Side-chain replacements in a nanobody directed at a glutaredoxin domain

The starting design is a 118-residue nanobody (VHH) that sits against a helix and the neighbouring strands of its target, a eukaryotic glutaredoxin domain-containing protein. All structures and binding outcomes described here come from computation rather than experiment.

Target sequence: MVFSKSYCPYCKATKTLLRDMNATFEVYELDKESDGSAIQDALEEISNQRTVPNVFIGQKHIGGNSDLQALKKTALPGMLQKANAL

Starting design: QVQLVESGGGLVQPGGSLRLSCVDSRSIESVVLMNWYRQAPGKERELVAALILRTFILYADSVKGRFTISRDNAKNTVYLQMRDLKPEDTAVYYCNLLRRGRTEGSPWGQGTQVTVSS

A model of the two together, with the target as the first chain:
Amino acid sequence: MVFSKSYCPYCKATKTLLRDMNATFEVYELDKESDGSAIQDALEEISNQRTVPNVFIGQKHIGGNSDLQALKKTALPGMLQKANAL
Amino acid sequence: QVQLVESGGGLVQPGGSLRLSCVDSRSIESVVLMNWYRQAPGKERELVAALILRTFILYADSVKGRFTISRDNAKNTVYLQMRDLKPEDTAVYYCNLLRRGRTEGSPWGQGTQVTVSS
């Protein structure tokens, strides 16, 4: 699951990485929905991250684009496979 | 304005279980964010569980593994199943629902008191 804003370049980079890995993932564009701000507030309170992209794999908080990129050569494929995203 | 009714609280010993209910007089099918909050005396209200976009669930670290949020659309009810209760879980528990297209959740209800005491 990727919480995103449609014009964010880091959100695009996150989506590109997951697509390049042939991962199945869902995206919620917070800037395109009137409920987006309230959802972002709840995400901040639980995950301690308000920024986008805000990435969760198998209900586990991964973080933003830099966190996801740092995992791509190590744990990320296994995390995606465990979440049935591969 | 729709009124939420929280129930299921009570006095319980440490290690005990309770299931809280939040009943809405209107259908919950359009709800996109279902929150359970708690507020202990003299403390700020804190979010303990969120059900987002019908299926995505987050818990505060203090309750993870012990609390479970769920919904029953047919009964217009959101549940919080609490297990392995601890004295620090003592608080008034509130639910709050945000419907699609709204910027603010429903008005706060009266809450339901949960007391965990040996």

Numbering is sequential along each chain, not by an antibody scheme. Binder Val32, Leu33, Leu47, Ile52, Leu58 and Leu98 line the target helix from Asp35 to Ile46. In CDR2, Leu53 meets target Tyr28, and binder Phe56 rests on target Met1, Phe3, Phe56 and Gln59. Backbone hydrogen bonds link binder Leu47, Ile57 and Gly101 to target Glu45, Gln59 and Ser34, respectively. Each design is made from the best so far, the incumbent.

1. Engineered into the starting design, L53F, F56Q, Y59F and G101S loosen predicted binding. No reliable pose emerges, so the new contacts are unknown. Polar glutamine may be a poor substitute for the ring that covers target Met1, Phe3 and Phe56.

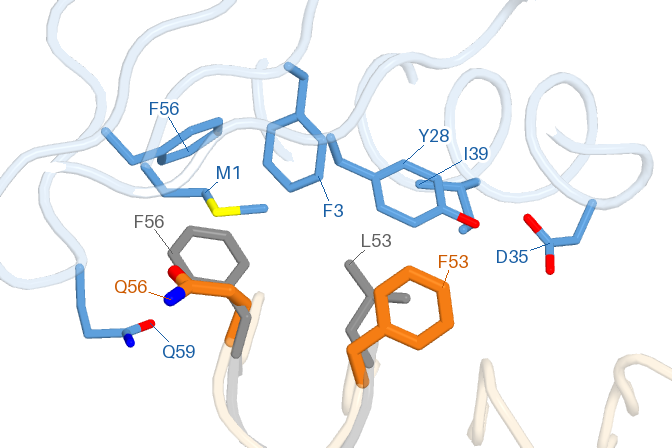
F56Q and L53F laid onto the earlier pose near target Phe3, Tyr28 and Phe56, with old side chains gray, new ones orange and target residues blue. The close-ups each come from a single predicted structure, whose polar contacts are dashed; the text follows the consensus of the predictions, so the two can differ.

2. The design carrying I52Y and L58Y is predicted to be a worse binder. In the incumbent, Ile52 lies against target Ile39, and Leu58 against target Ile46 and Phe56. The variant cannot be placed with confidence, perhaps because two bulky, hydroxyl-bearing rings fit these nonpolar sites poorly.

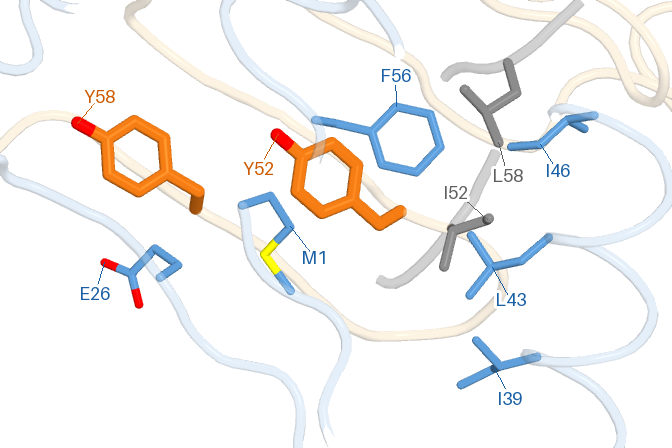
I52Y and L58Y beside target Ile39, Leu43, Ile46 and Phe56.

3. In this binder, V32T, A50V, I57Y and T103S boost predicted binding. Threonine is about the size of valine, but its hydroxyl turns simple contact with target Asp35 into a hydrogen bond. Val50 reaches target Ile46, where alanine makes no lasting contact, and Tyr57 keeps the backbone bond to target Gln59. Binder Leu33 and Ile52 add contacts with target Ile39 and Leu43, respectively, and Thr55 gains a backbone bond to Gln59. Polar pairing and fuller packing may both contribute, and all four replacements are carried forward.

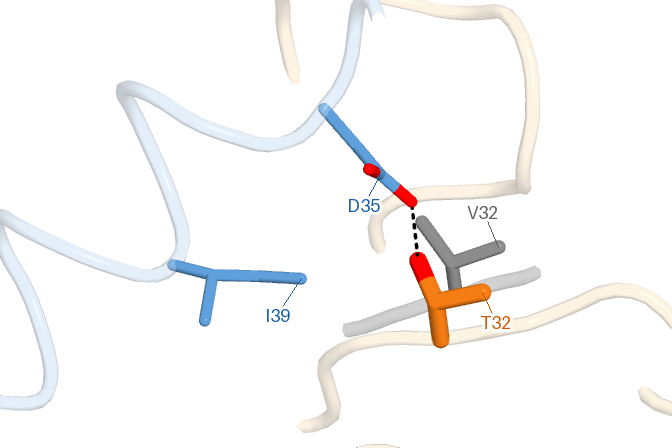
V32T beside target Asp35 and Ile39.

4. For L33D, F56R, G101I and R102Y, the computed verdict is a large loss. There is no dependable pose to inspect. Charges at binder positions 33 and 56 plausibly disrupt two hydrophobic patches, while the other replacements alter residues that form backbone bonds with target Ser34 and Asp35.

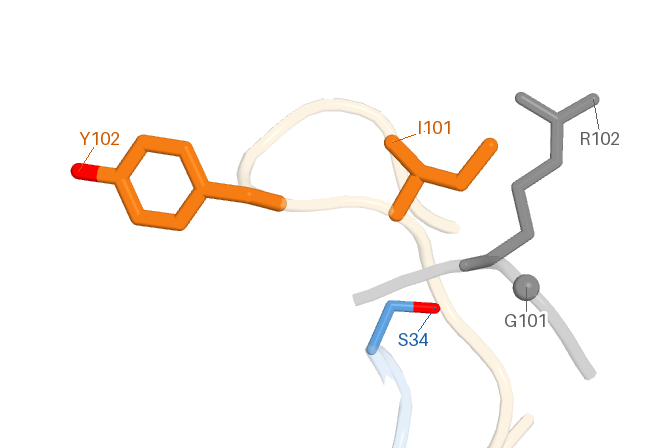
R102Y and G101I laid onto the earlier pose near target Ser34.

5. F56L with G105P is expected to strengthen the complex greatly. The incumbent's phenylalanine touches target Met1 and Phe56, whereas leucine settles against target Phe3, Phe56 and Gln59, and binder Leu53 picks up Met1. The smaller hydrophobic side chain may fit the strands better. Pro105 only grazes target Ala38 but could stiffen CDR3, so the credit cannot be assigned. Both replacements enter the incumbent.

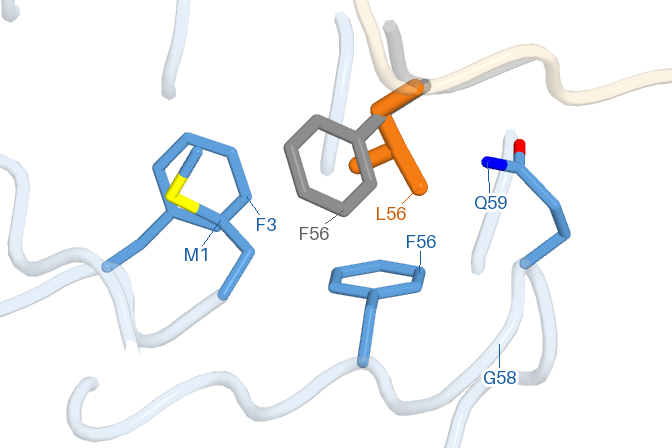
F56L among target Met1, Phe3, Phe56 and Gln59.

6. Introduced into the incumbent, L33F, Y57L, L58F and G101D sharply loosen modelled binding. Leu33 spans target Ala38, Ile39 and Ala42, but Phe33 retains only Ala42. Phe58 loses target Phe56, and Asp101 lacks the backbone bond to target Ser34. Binder Leu47 also gives up its packing on target Ala42 and Ile46 and its bond to Glu45, although binder Tyr37 now bonds to that glutamate. The larger rings may keep the helix from seating closely.

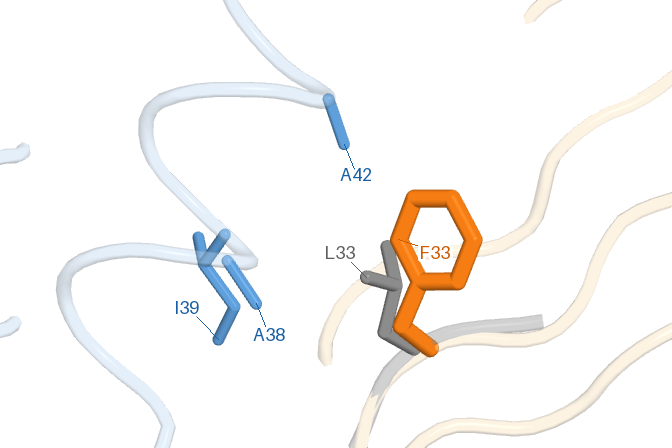
L33F facing target Ala38, Ile39 and Ala42.

7. T55S, L98V, E104R and S106T give what is predicted to be a better binder. Ser55 preserves the backbone bond to target Gln59, and Val98 touches target Ala38 as well as Asp35. Arg104 and Thr106 make no persistent contact, while binder Leu53 loses target Phe3 and Gly101 its bond to target Ser34. These mixed changes do not clearly explain the gain. All four replacements are retained.

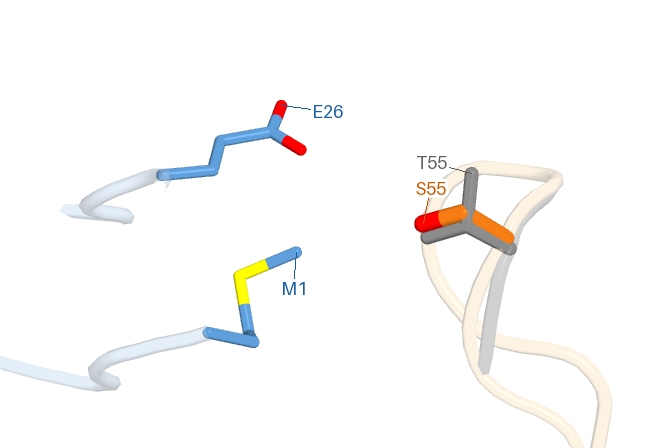
T55S near target Met1 and Glu26.

8. In this binder, V50A, L56F, Y57P and S103T greatly reduce predicted binding. Ala50 falls short of target Ile46. Proline has no amide hydrogen to donate, and the backbone bonds to target Gln59 disappear at both binder positions 57 and 55, as does the bond between Leu47 and target Glu45. Added contact with target Met1 and new CDR3 bonds to target Ser34 apparently do not compensate.

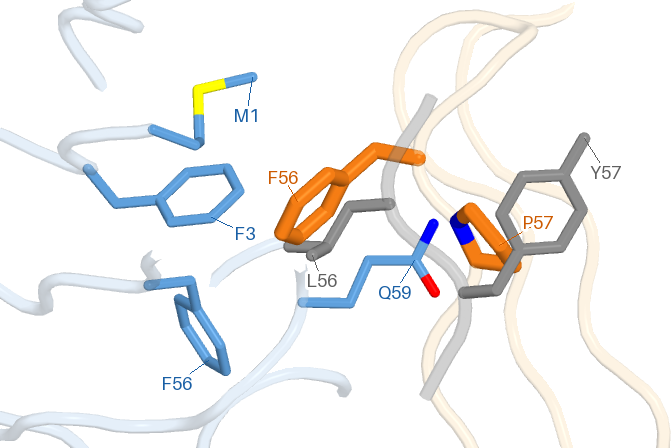
L56F and Y57P beside target Met1, Phe3, Phe56 and Gln59.

9. N35L, Y57N, V98M and G101T register as a predicted loss. Val98 rests on target Asp35 and Ala38, whereas the longer methionine only brushes Ala38. Contacts at the other replaced positions change little. Binder Arg100 gains contacts with target Ser34 and Asp35, but Arg102 loses its main-chain bond with Asp35 and Leu47 leaves target Ala42, suggesting a less favourable seating on the helix.

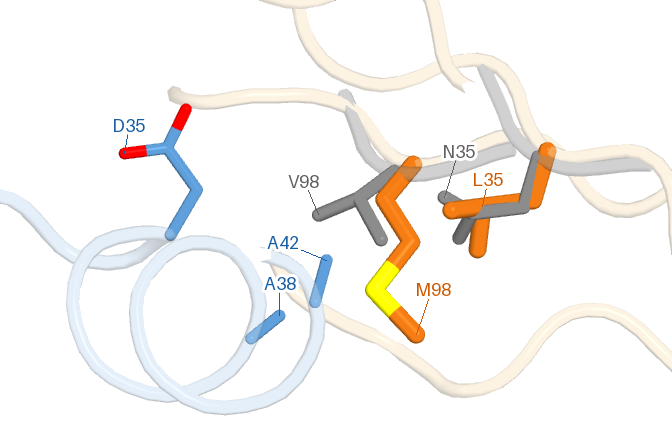
V98M and N35L near target Asp35, Ala38 and Ala42.

10. V50A, Y57P, V98L and S103T are expected to weaken the complex. Both backbone bonds to target Gln59 again vanish, Ala50 scarcely reaches target Ile46, and Leu98 lacks valine's contact with target Ala38. Design 8 shares three of these replacements and suffers a larger loss, which hints that leucine at binder position 56 matters more than valine at 98.

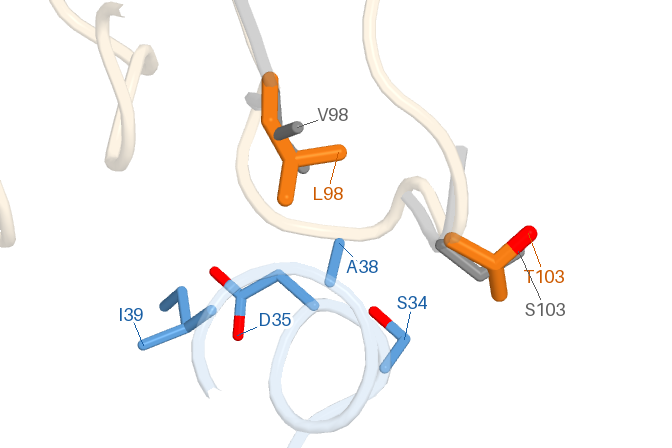
V98L and S103T near target Ser34, Asp35, Ala38 and Ile39.

11. Built into the incumbent, L56M, L58G, Y59F and R99Y markedly loosen predicted binding. Glycine removes the side chain that bridges target Ile46 and Phe56, and binder Leu47 loses its hold on target Ala42, Glu45 and Ile46. Met56 trades target Gln59 for Met1, while positions 59 and 99 remain peripheral. A gap in the hydrophobic interface is a plausible cause, though L58G is not tested alone.

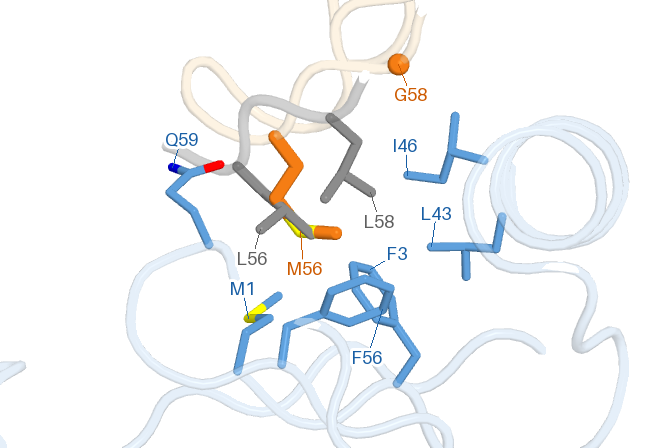
L56M and L58G among target Met1, Phe3, Ile46, Phe56 and Gln59.

12. With S55Y and L58I, the design is modelled as a worse binder. Tyr55 keeps the bond to target Gln59, touches target Met1 and adds a hydrogen bond to target Glu26. Ile58 has the same partners as leucine. The contacts therefore do not explain the result, and a richer set of them need not mean a better design.

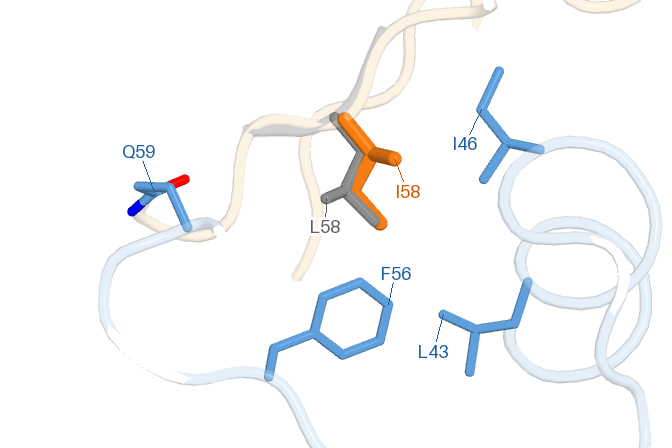
L58I beside target Leu43, Ile46, Phe56 and Gln59.

13. In this binder, T32Y, L33I, Y59N and R102K strongly reduce computed binding. Tyr32 lies against target Asp35 and Ile39 without threonine's hydrogen bond, and Lys102 loses the main-chain bond to Asp35. Ile33 misses target Ala38, and binder Leu47 loses target Ala42 and its bond to Glu45. Anchoring seems to suffer at both ends of the helix, even though binder Tyr37 again engages Glu45.

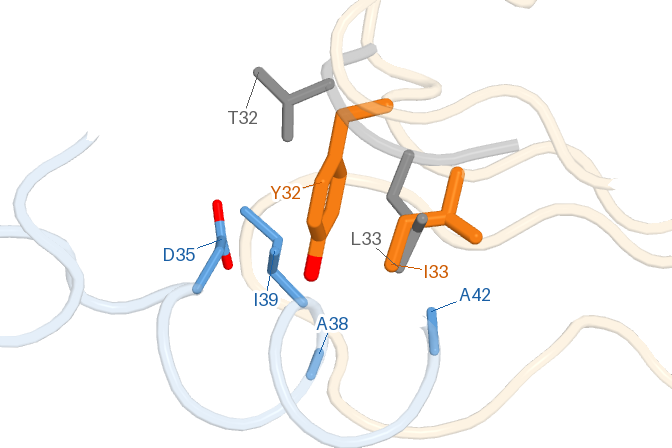
L33I and T32Y facing target Asp35, Ala38, Ile39 and Ala42.

14. For T32V and Y57E, the predicted verdict is a loss. Valine still touches target Asp35 but has no hydroxyl to offer it, while Glu57 keeps the backbone bond to target Gln59. Binder Gly101 takes over from Arg102 in bonding to Asp35, and Ile52 loses target Ile39. The result fits a useful role for the Thr32 hydroxyl, although the new charge at position 57 may also count.

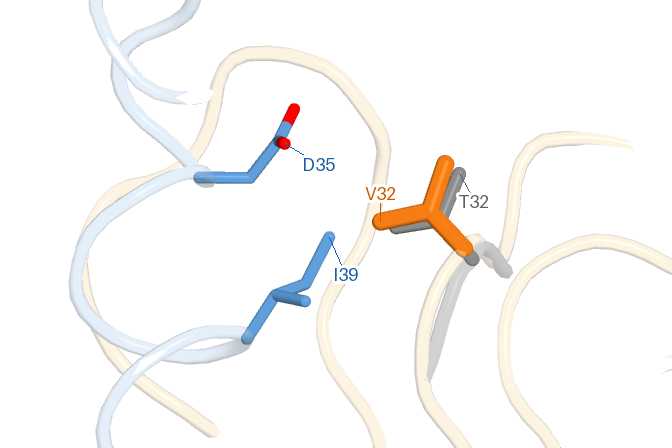
T32V beside target Asp35 and Ile39.

15. S30D, M34L, R54G and R102Q are expected to strengthen the complex. The first three positions have no sustained target contact before or after, and Gln102 preserves the main-chain bond with target Asp35. Binder Val98 loses target Ala38. The contacts leave the gain unexplained, though reduced positive charge or altered loop shape could contribute. All four replacements are carried forward.

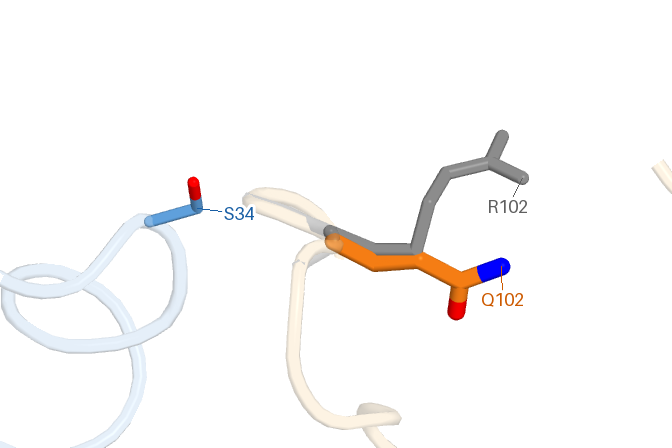
R102Q near target Ser34.

16. Engineered into the incumbent, T32V, S55H, Y57W and V98I greatly loosen predicted binding. Val32 forfeits the hydrogen bond to target Asp35, and Ile98 shifts from Asp35 to target Ala38. His55 and Trp57 keep the backbone bonds to target Gln59. Weaker engagement of Asp35 may outweigh the new bonds from His55 to target Glu26 and from Gly101 to target Ser34.

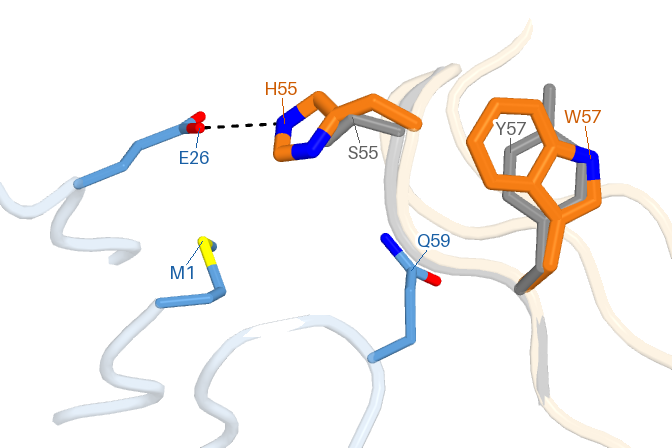
S55H and Y57W near target Met1, Glu26 and Gln59.

The best design overall is design 15, which accumulates the replacements of designs 3, 5, 7 and 15. It is predicted to bind far better than the starting design, and its interface is modelled with confidence.

Final design: QVQLVESGGGLVQPGGSLRLSCVDSRSIEDVTLLNWYRQAPGKERELVAVLILGSLYLYADSVKGRFTISRDNAKNTVYLQMRDLKPEDTAVYYCNLVRRGQSRPTPWGQGTQVTVSS

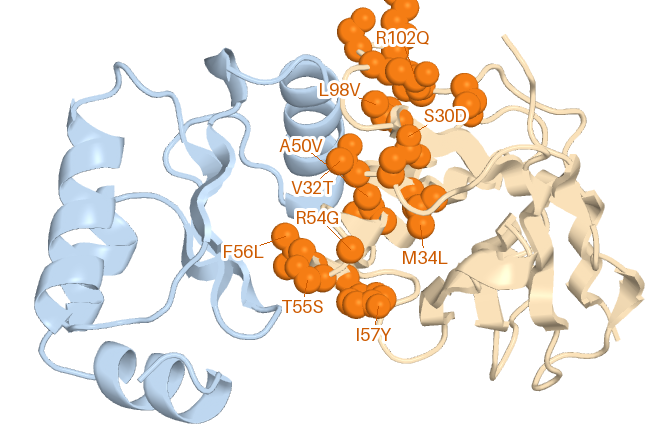
The final complex, with the target pale blue, the binder pale orange and side chains that differ from the start as orange spheres.

Against this target, the predictions favour an aliphatic surface with polar anchors at its edges, although preferences at single positions are inferred from grouped replacements. Binder Leu33, Leu47 and Val50 cover the target helix from Ala38 to Ile46. Ile52 and Leu58 bridge that helix to target Phe3 and Phe56, while binder Leu53 and Leu56 cover the strands. Target Asp35 is best served by a small hydrogen-bond donor, Thr32, with compact Val98 alongside and a main-chain bond from Gln102. Ser55 and Tyr57 hold target Gln59 through backbone bonds, and Leu47 does the same for target Glu45, a bond whose loss repeatedly accompanies large predicted setbacks.

The predictions disfavour designs with aromatic rings at binder positions 33, 52, 56 or 58, charges at 33 or 56, side chains cut short at 50 or 58, proline at 57, or anything tried in place of Thr32. Extra hydrogen bonds to target Glu26 or Ser34 do not rescue designs that give up the central contacts.